The target is a ribosomal protein eL8/eL30/eS12/Gadd45 domain-containing protein.

Target sequence: MSLVEKIKEAMKKNRIVYGYREVIKFIRNNKVEIVILANNAPEKVKKMILNSNVPVEIFNGGSKEIGTICGKPYPISVIAVKAEG

Starting binder sequence: DEEDEKIYQEAIKLLKEVFEKNPEYAGSYEKVAKFLRKIDPGDALETVLSMEAGDLAKLKAFVKHVEAQ

Backbone model:
């Protein structure tokens, strides 16, 4: 399953956390399947996420593309896919 | 954090300028400003910069999204 297909499937199931601030809060006490970083995410944000000991993938595209995939009229630099329980 | 707040303040400053140039959207200003703070600061700034660059379609789409929330 491609990364885009994972995102769209997770959207349908309401399993996406949007934004690095919400992602960092979520992963403190919750399992994630993966965190996805835009290739233009700020370095501070990349470091915070990579240091969080969770699965991480860098998307082959920027925050504008992630925003479009998620159906949002604004760029999104970080999303997390919640683990299914 | 302090750097994030500086970025939000810049985004809000530019948003005010966008709405001054597009007064037909004035009734949505407060909701839009509040929603920007729910977006990560860098992404919020990028959103407003695209509106400032004259992308009226971006402004319209964003206002429509915010009003639907």
């Amino acid at each position: 399953m491609s990364l885009v297909e994972k995102i769209k499937e997770a959207m349908k199931k309401n399993r996406i956390v949007y934004g690095y601030r919400e992602v960092i809060k979520f992963i403190r006490n919750n399992k994630v399947e993966i965190v996805i970083l835009a290739n233009n995410a700020p370095e501070k944000v990349k470091k915070m996420i990579l240091n969080s000991n969770v699965p991480v993938e860098i998307f082959n595209g920027g925050s504008k593309e992630i925003g479009t995939i998620c159906g949002k009229p604004y760029p999104i630099s970080v999303i997390a896919v919640k683990a299914e329980g | 954090d302090e750097e994030d707040e500086k970025i939000y303040q810049e985004a809000i400053k530019l948003l005010k300028e966008v709405f001054e140039k597009n007064p037909e959207y004035a009734g949505s200003y407060e909701k839009v400003a509040k929603f920007l703070r729910k977006i990560d600061p860098g992404d919020a700034l990028e959103t407003v910069l695209s509106m400032e660059a004259g992308d009226l379609a971006k402004l319209k789409a964003f206002v429509k999204h915010v009003e639907a929330q």

All structures and binding outcomes here are computed predictions, not measurements.

The first template is the starting binder. Its loop residue I39 rests against target Y74, and its A61, in helix 4, grazes target P73. What is the verdict on I39E/A61F?

Result: Highly detrimental to predicted binding. The variant cannot be placed on the target with confidence. A charge replacing a hydrophobic neighbour of Y74 could be responsible, as could the bulky new ring at 61.

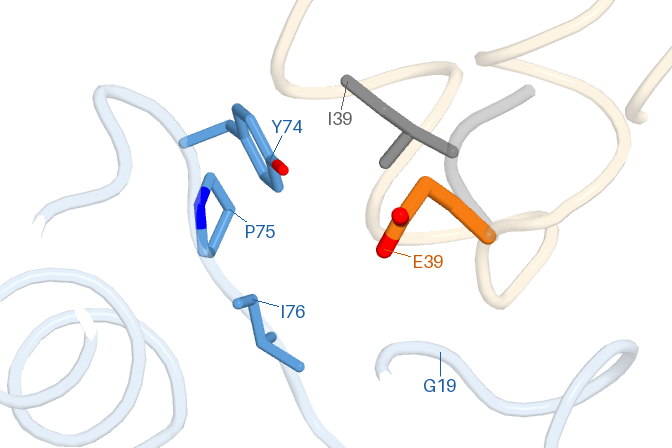
Binder mutation I39E near target G19, Y74, P75 and I76, with the old side chain gray, the new one orange and target residues blue. These views use one predicted model apiece and draw its polar contacts as dashes; the text counts only contacts that most of the models share.

Binder F35, in helix 2, also lies against target Y74, while H65 in helix 4 meets target P73. Does F35M/H65L damage binding?

Result: It does; predicted binding suffers badly. L65 still meets P73, but M35 makes no lasting contact, and binder T47 loses Y74 too. A flexible methionine may support the tyrosine less well than a phenyl ring, though neither mutation is tested alone.

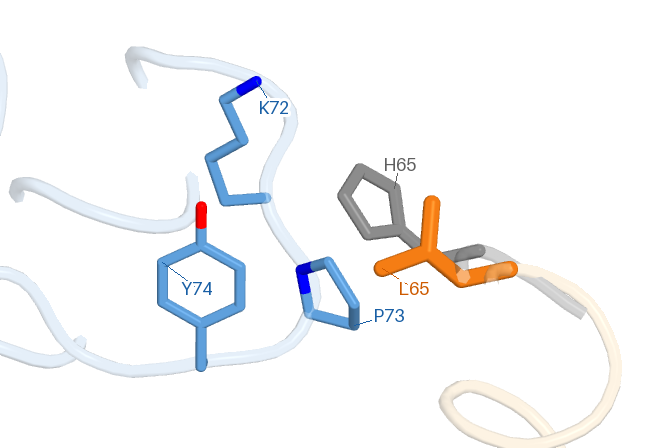
Binder mutation H65L with target K72, P73 and Y74.

In helix 1, binder Y8 leans on target R21 and hydrogen-bonds to it, while A61 only brushes target P73. Would Y8F/A61E be a stronger or a weaker candidate?

Result: Weaker, the prediction suggests. F8 lacks the hydroxyl and lets go of R21. E61 reaches P73, and binder D40 and P41 gain contacts with R21, without making up the difference. The lost hydrogen bond and the added charge are both possible causes.

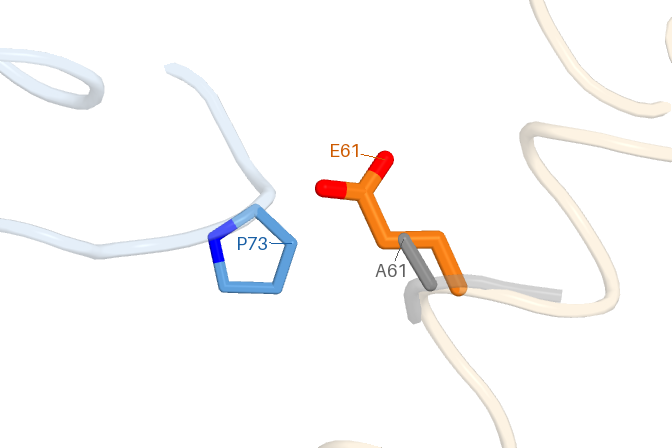
Binder mutation A61E beside target P73.

Binder I39 has just one target partner, Y74. What is the verdict on the larger, aromatic I39Y?

Result: Strongly detrimental in the model. Y39 touches target Y18, G19, Y74 and I76 and hydrogen-bonds to Y74, and binder H65 gains contacts as well. However, neighbouring D40 loses its contact with target G19 and its hydrogen bond to the Y20 backbone. The ring probably displaces the loop, trading a valuable interaction for several lesser ones.

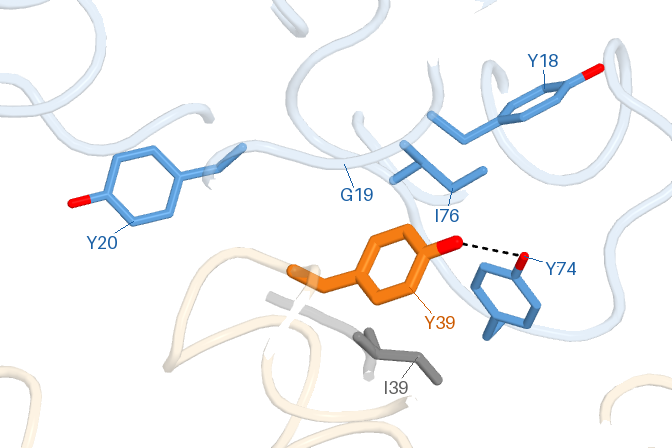
Binder mutation I39Y among target Y18, G19, Y20, Y74 and I76.

Binder D40 sits against target G19 and Y20, hydrogen-bonding to the Y20 backbone. D43, in helix 3, lies along target P75, I76 and S77, and bonds to both the backbone and side chain of S77. Does D40E/D43E harm binding?

Result: It does; the predicted loss is severe, and no reliable bound arrangement emerges. Both charges are kept, but each side chain is one carbon longer. Hydrogen bonds to a backbone demand precise geometry, so length probably matters at one or both sites.

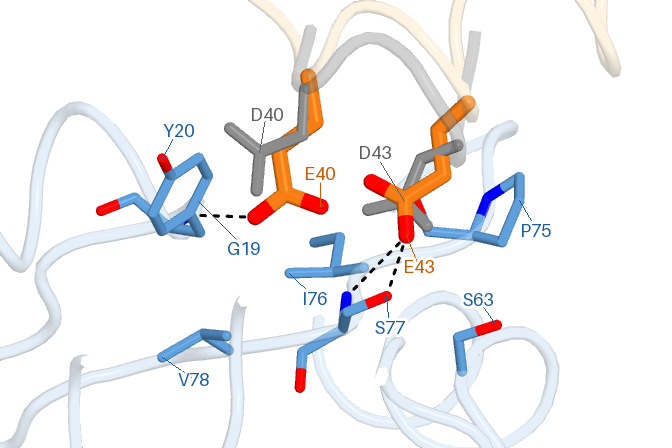
Binder mutations D40E and D43E with target G19, Y20, P75, I76 and S77.

Binder T47, in helix 3, touches target Y74. Would T47L make a stronger or a weaker candidate?

Result: Stronger, by prediction, and it becomes the template. L47 covers both Y74 and P75, and a larger nonpolar side chain plausibly suits those two rings better than threonine. Binder D40 gains a hydrogen bond to the target R21 backbone, and E46 gains one to target S63. Binder D4 loses its links to target Y20 and K44, so these appear dispensable.

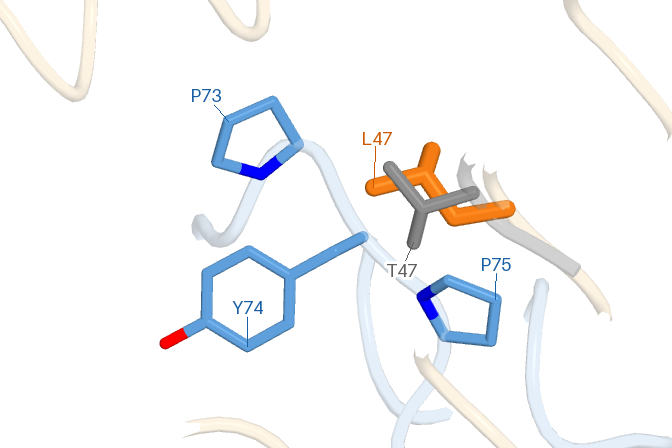
Binder mutation T47L against target P73, Y74 and P75.

Binder E3, in helix 1, has only a glancing contact with target K44, while L47 spans target Y74 and P75. What is the verdict on E3V/L47I?

Result: Very detrimental, as computed. V3 finds no stable partner, I47 keeps only Y74, and binder D43 sits less closely against target S77. Like threonine, isoleucine branches near the backbone and misses P75, which suggests that leucine's shape matters. E3V may also contribute.

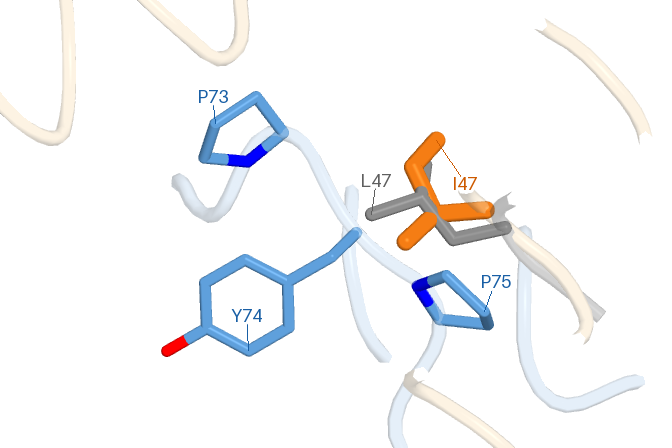
Binder mutation L47I with target P73, Y74 and P75.

In the template, binder D40 touches target G19 and Y20, bonds to the backbone of Y20 and R21, and forms a salt bridge with R21. Binder A61 remains at the fringe of target P73. Does D40H/A61F impair binding?

Result: It does; predicted binding falls sharply, leaving no trustworthy placement. Histidine cannot reproduce a compact, negative carboxylate. Yet A61F was also present when I39E/A61F lost its placement, so position 40 cannot take all the blame.

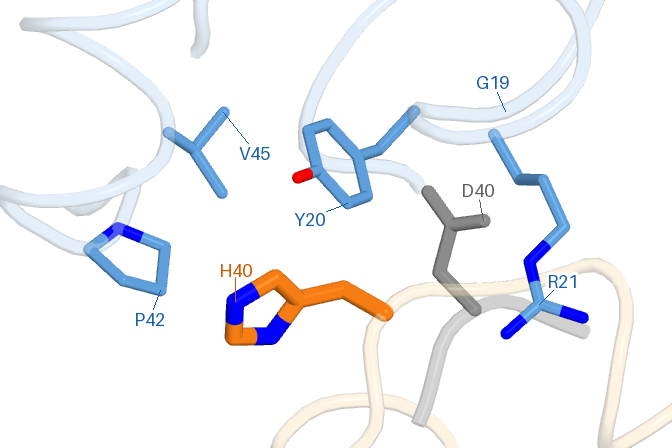
Binder mutation D40H near target G19, Y20, R21 and P42.

Binder G42, in helix 3, has no consistent target contact, and K58, in helix 4, just skims target P73. Is G42D/K58L a stronger or a weaker candidate?

Result: Stronger in the model, and both mutations pass into the template. D42 hydrogen-bonds to target Y20 and nestles against Y20 and target P42, while L58 stays marginal. Binder P41 now touches target R21, and binder E46 and S50 bond to target N40 and K64, respectively. Replacing glycine may steady the helix as well as add contact, but the share due to each mutation is unknown.

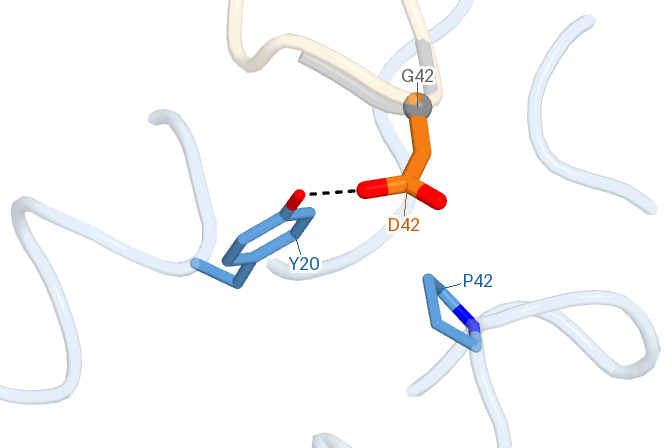
Binder mutation G42D beside target Y20 and P42.

Binder D42 now touches target Y20 and P42, with a hydrogen bond to the tyrosine. What is the verdict on D42Q?

Result: Neutral for predicted binding, so the template keeps D42. Q42 touches only target P42, and binder E46 loses its bond to target N40. Apparently neither that bond, the bond to Y20 nor the negative charge at 42 is essential.

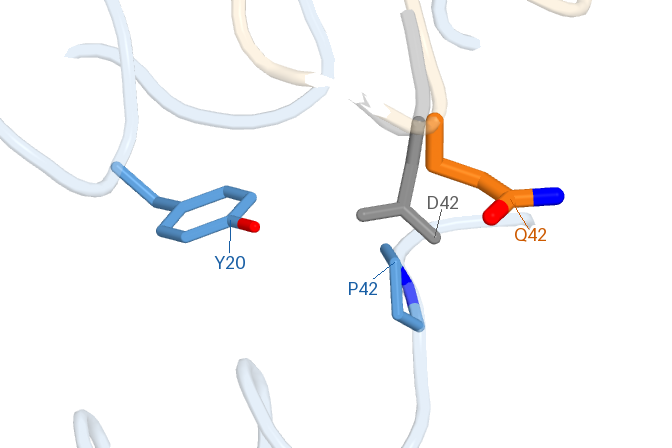
Binder mutation D42Q beside target Y20 and P42.

Binder D40 holds the target stretch from G19 to R21. E46, in helix 3, bonds to target N40 and S63 and lies against K64 and P75. Does D40V/E46D damage binding?

Result: It does; predicted binding suffers greatly, and the binder's position becomes uncertain. Valine's side chain can form neither hydrogen bonds nor a salt bridge, and aspartate at 46 may be too short to reach glutamate's partners. Either could explain the loss.

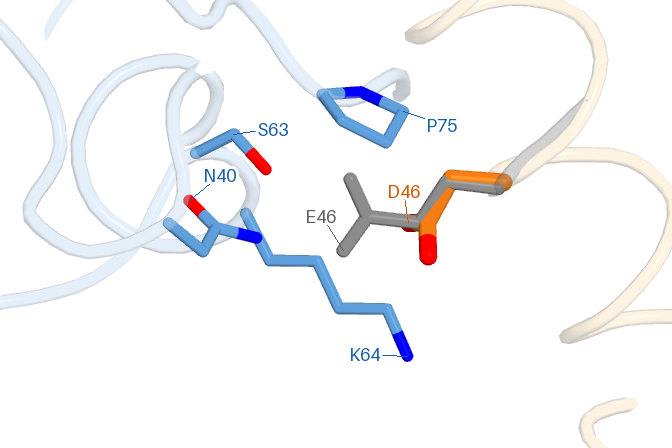
Binder mutation E46D, laid onto the template's pose, with target N40, S63, K64 and P75.

Again, binder D40 engages target G19, Y20 and R21, and binder E46 engages target N40, S63, K64 and P75. Would D40E/E46K be a stronger or a weaker candidate?

Result: Weaker, it is predicted. E40 keeps the salt bridge and backbone bond to R21 but loses the bond to Y20, and binder P41 and D42 each lose an interaction. K46 bonds only to the target N40 backbone. Glutamate seems an imperfect substitute at 40, and lysine at 46 may be repelled by target K64.

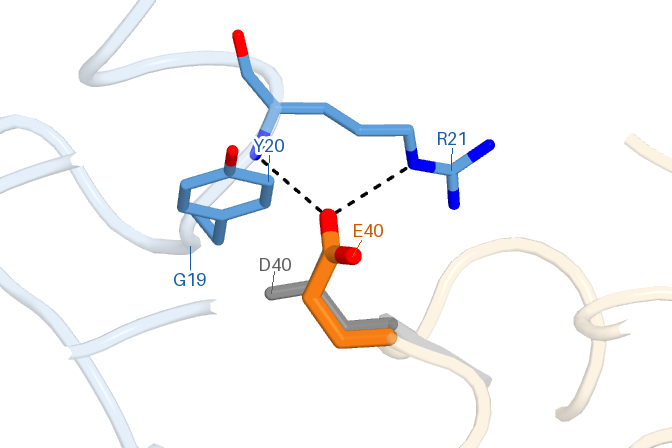
Binder mutation D40E with target G19, Y20 and R21.

Binder E46 reaches across target N40, S63, K64 and P75, whereas L58 scarcely meets target P73. What is the verdict on E46S/L58F?

Result: Detrimental, according to the model. S46 retains only a faint touch on P75, while F58 settles against K64 and P73. The likeliest reading is that the ring's added contact does not replace glutamate's reach and charge, although F58 could carry a cost of its own.

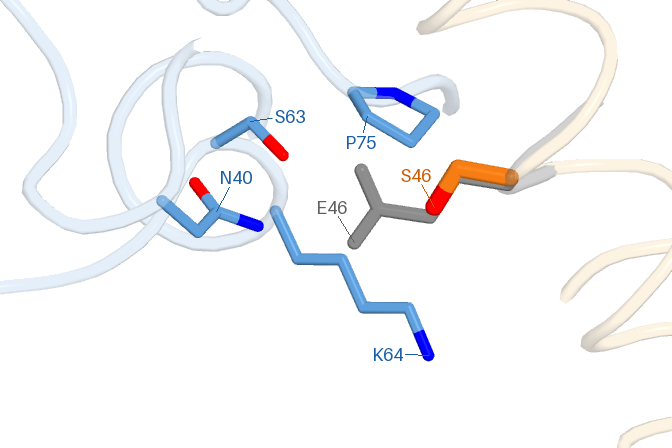
Binder mutation E46S with target N40, S63, K64 and P75.

Binder D42 bonds to target Y20 and rests on Y20 and target P42. Does the smaller D42S weaken binding?

Result: It doesn't; predicted binding is stable, and the template is unchanged. S42 keeps the hydrogen bond but gives up the close packing, and binder E46 again loses its bond to target N40. With aspartate, glutamine and serine performing alike, the earlier gain may owe more to removing glycine, or to K58L, than to any particular contact.

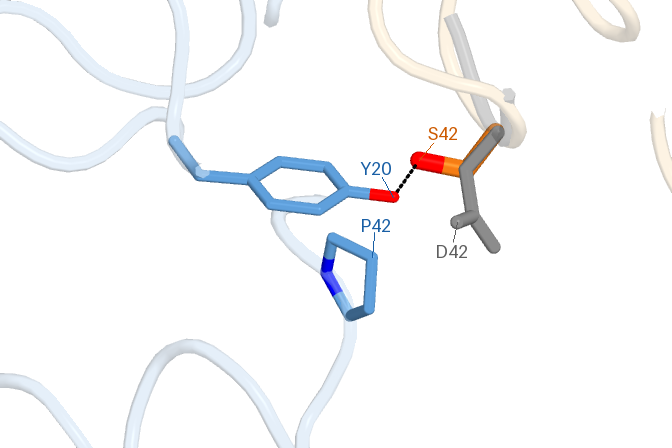
Binder mutation D42S beside target Y20 and P42.

Binder S50, in helix 3, hydrogen-bonds to target K64, and F62, in helix 4, borders target Y74. Is S50L/F62Y a stronger or a weaker candidate?

Result: Neither; it is predicted to be equivalent and is not carried forward. L50 trades the hydrogen bond for nonpolar contact with K64, and Y62 stays on Y74. Binder D55 gains a salt bridge to K64, and L58 closes on target P73. Both positions seem tolerant, unless opposing effects cancel.

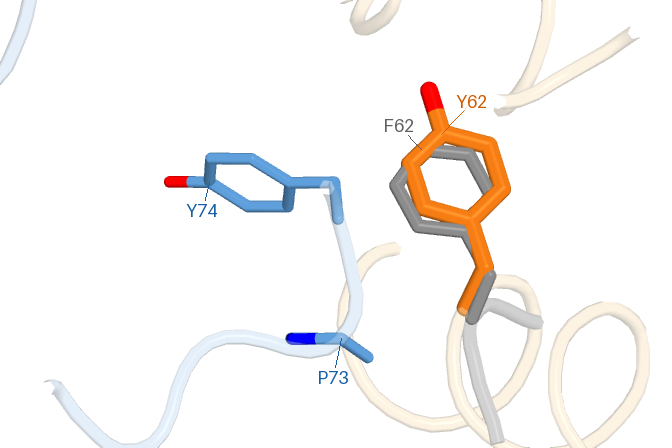
Binder mutation F62Y with target P73 and Y74.

Binder D43 follows target P75 to S77 and bonds to S77 through backbone and side chain, while E46 contacts target N40, S63, K64 and P75. What is the verdict on D43E/E46I?

Result: Severely detrimental to modelled binding. E43 keeps P75 and the side-chain bond to S77 but loses I76 and the backbone bond. I46 touches only P75, and binder D40 loses its salt bridge with target R21. Extra length at 43 and lost polarity at 46 may together unseat helix 3.

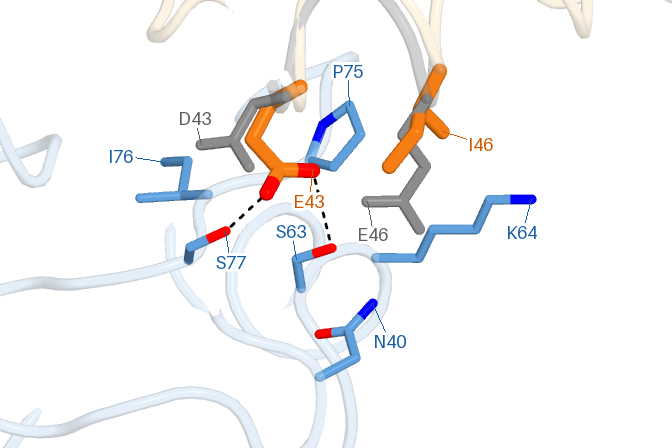
Binder mutations D43E and E46I with target N40, S63, K64, P75, I76 and S77.

The best design overall is the starting binder with G42D/T47L/K58L. It is predicted to bind far better than the start, with a confidently modelled interface.

Its sequence: DEEDEKIYQEAIKLLKEVFEKNPEYAGSYEKVAKFLRKIDPDDALELVLSMEAGDLALLKAFVKHVEAQ

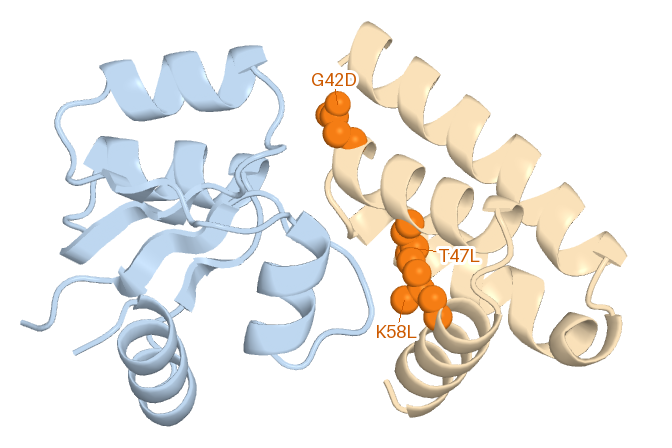
The whole final complex, with the target pale blue, the binder pale orange and side chains that differ from the start as orange spheres.

The predictions favor a binder that surrounds target Y74 with nonpolar side chains: F35, I39, L47 and an aromatic residue at 62, with H65 beside target P73. Leucine at 47, which also reaches target P75, is the one improvement traced to a single mutation.

They also favor three acidic side chains of the right length: D40 for the target Y20 and R21 backbone and the R21 charge, D43 for target S77, and the longer E46 near target S63 and K64. Every variant altering one of these fares worse, though each carries two mutations. Binder Y8, bonded to target R21, also appears worth keeping. Position 42 accepts several polar residues, and 50 seems to accept serine or leucine.

The predictions argue against tyrosine at 39 and, less certainly because the mutations come in pairs, against glutamate at 39, methionine at 35, isoleucine at 47 and phenylalanine at 61. Added contacts do not appear to pay when they disturb the aspartates' hydrogen bonds to the target backbone.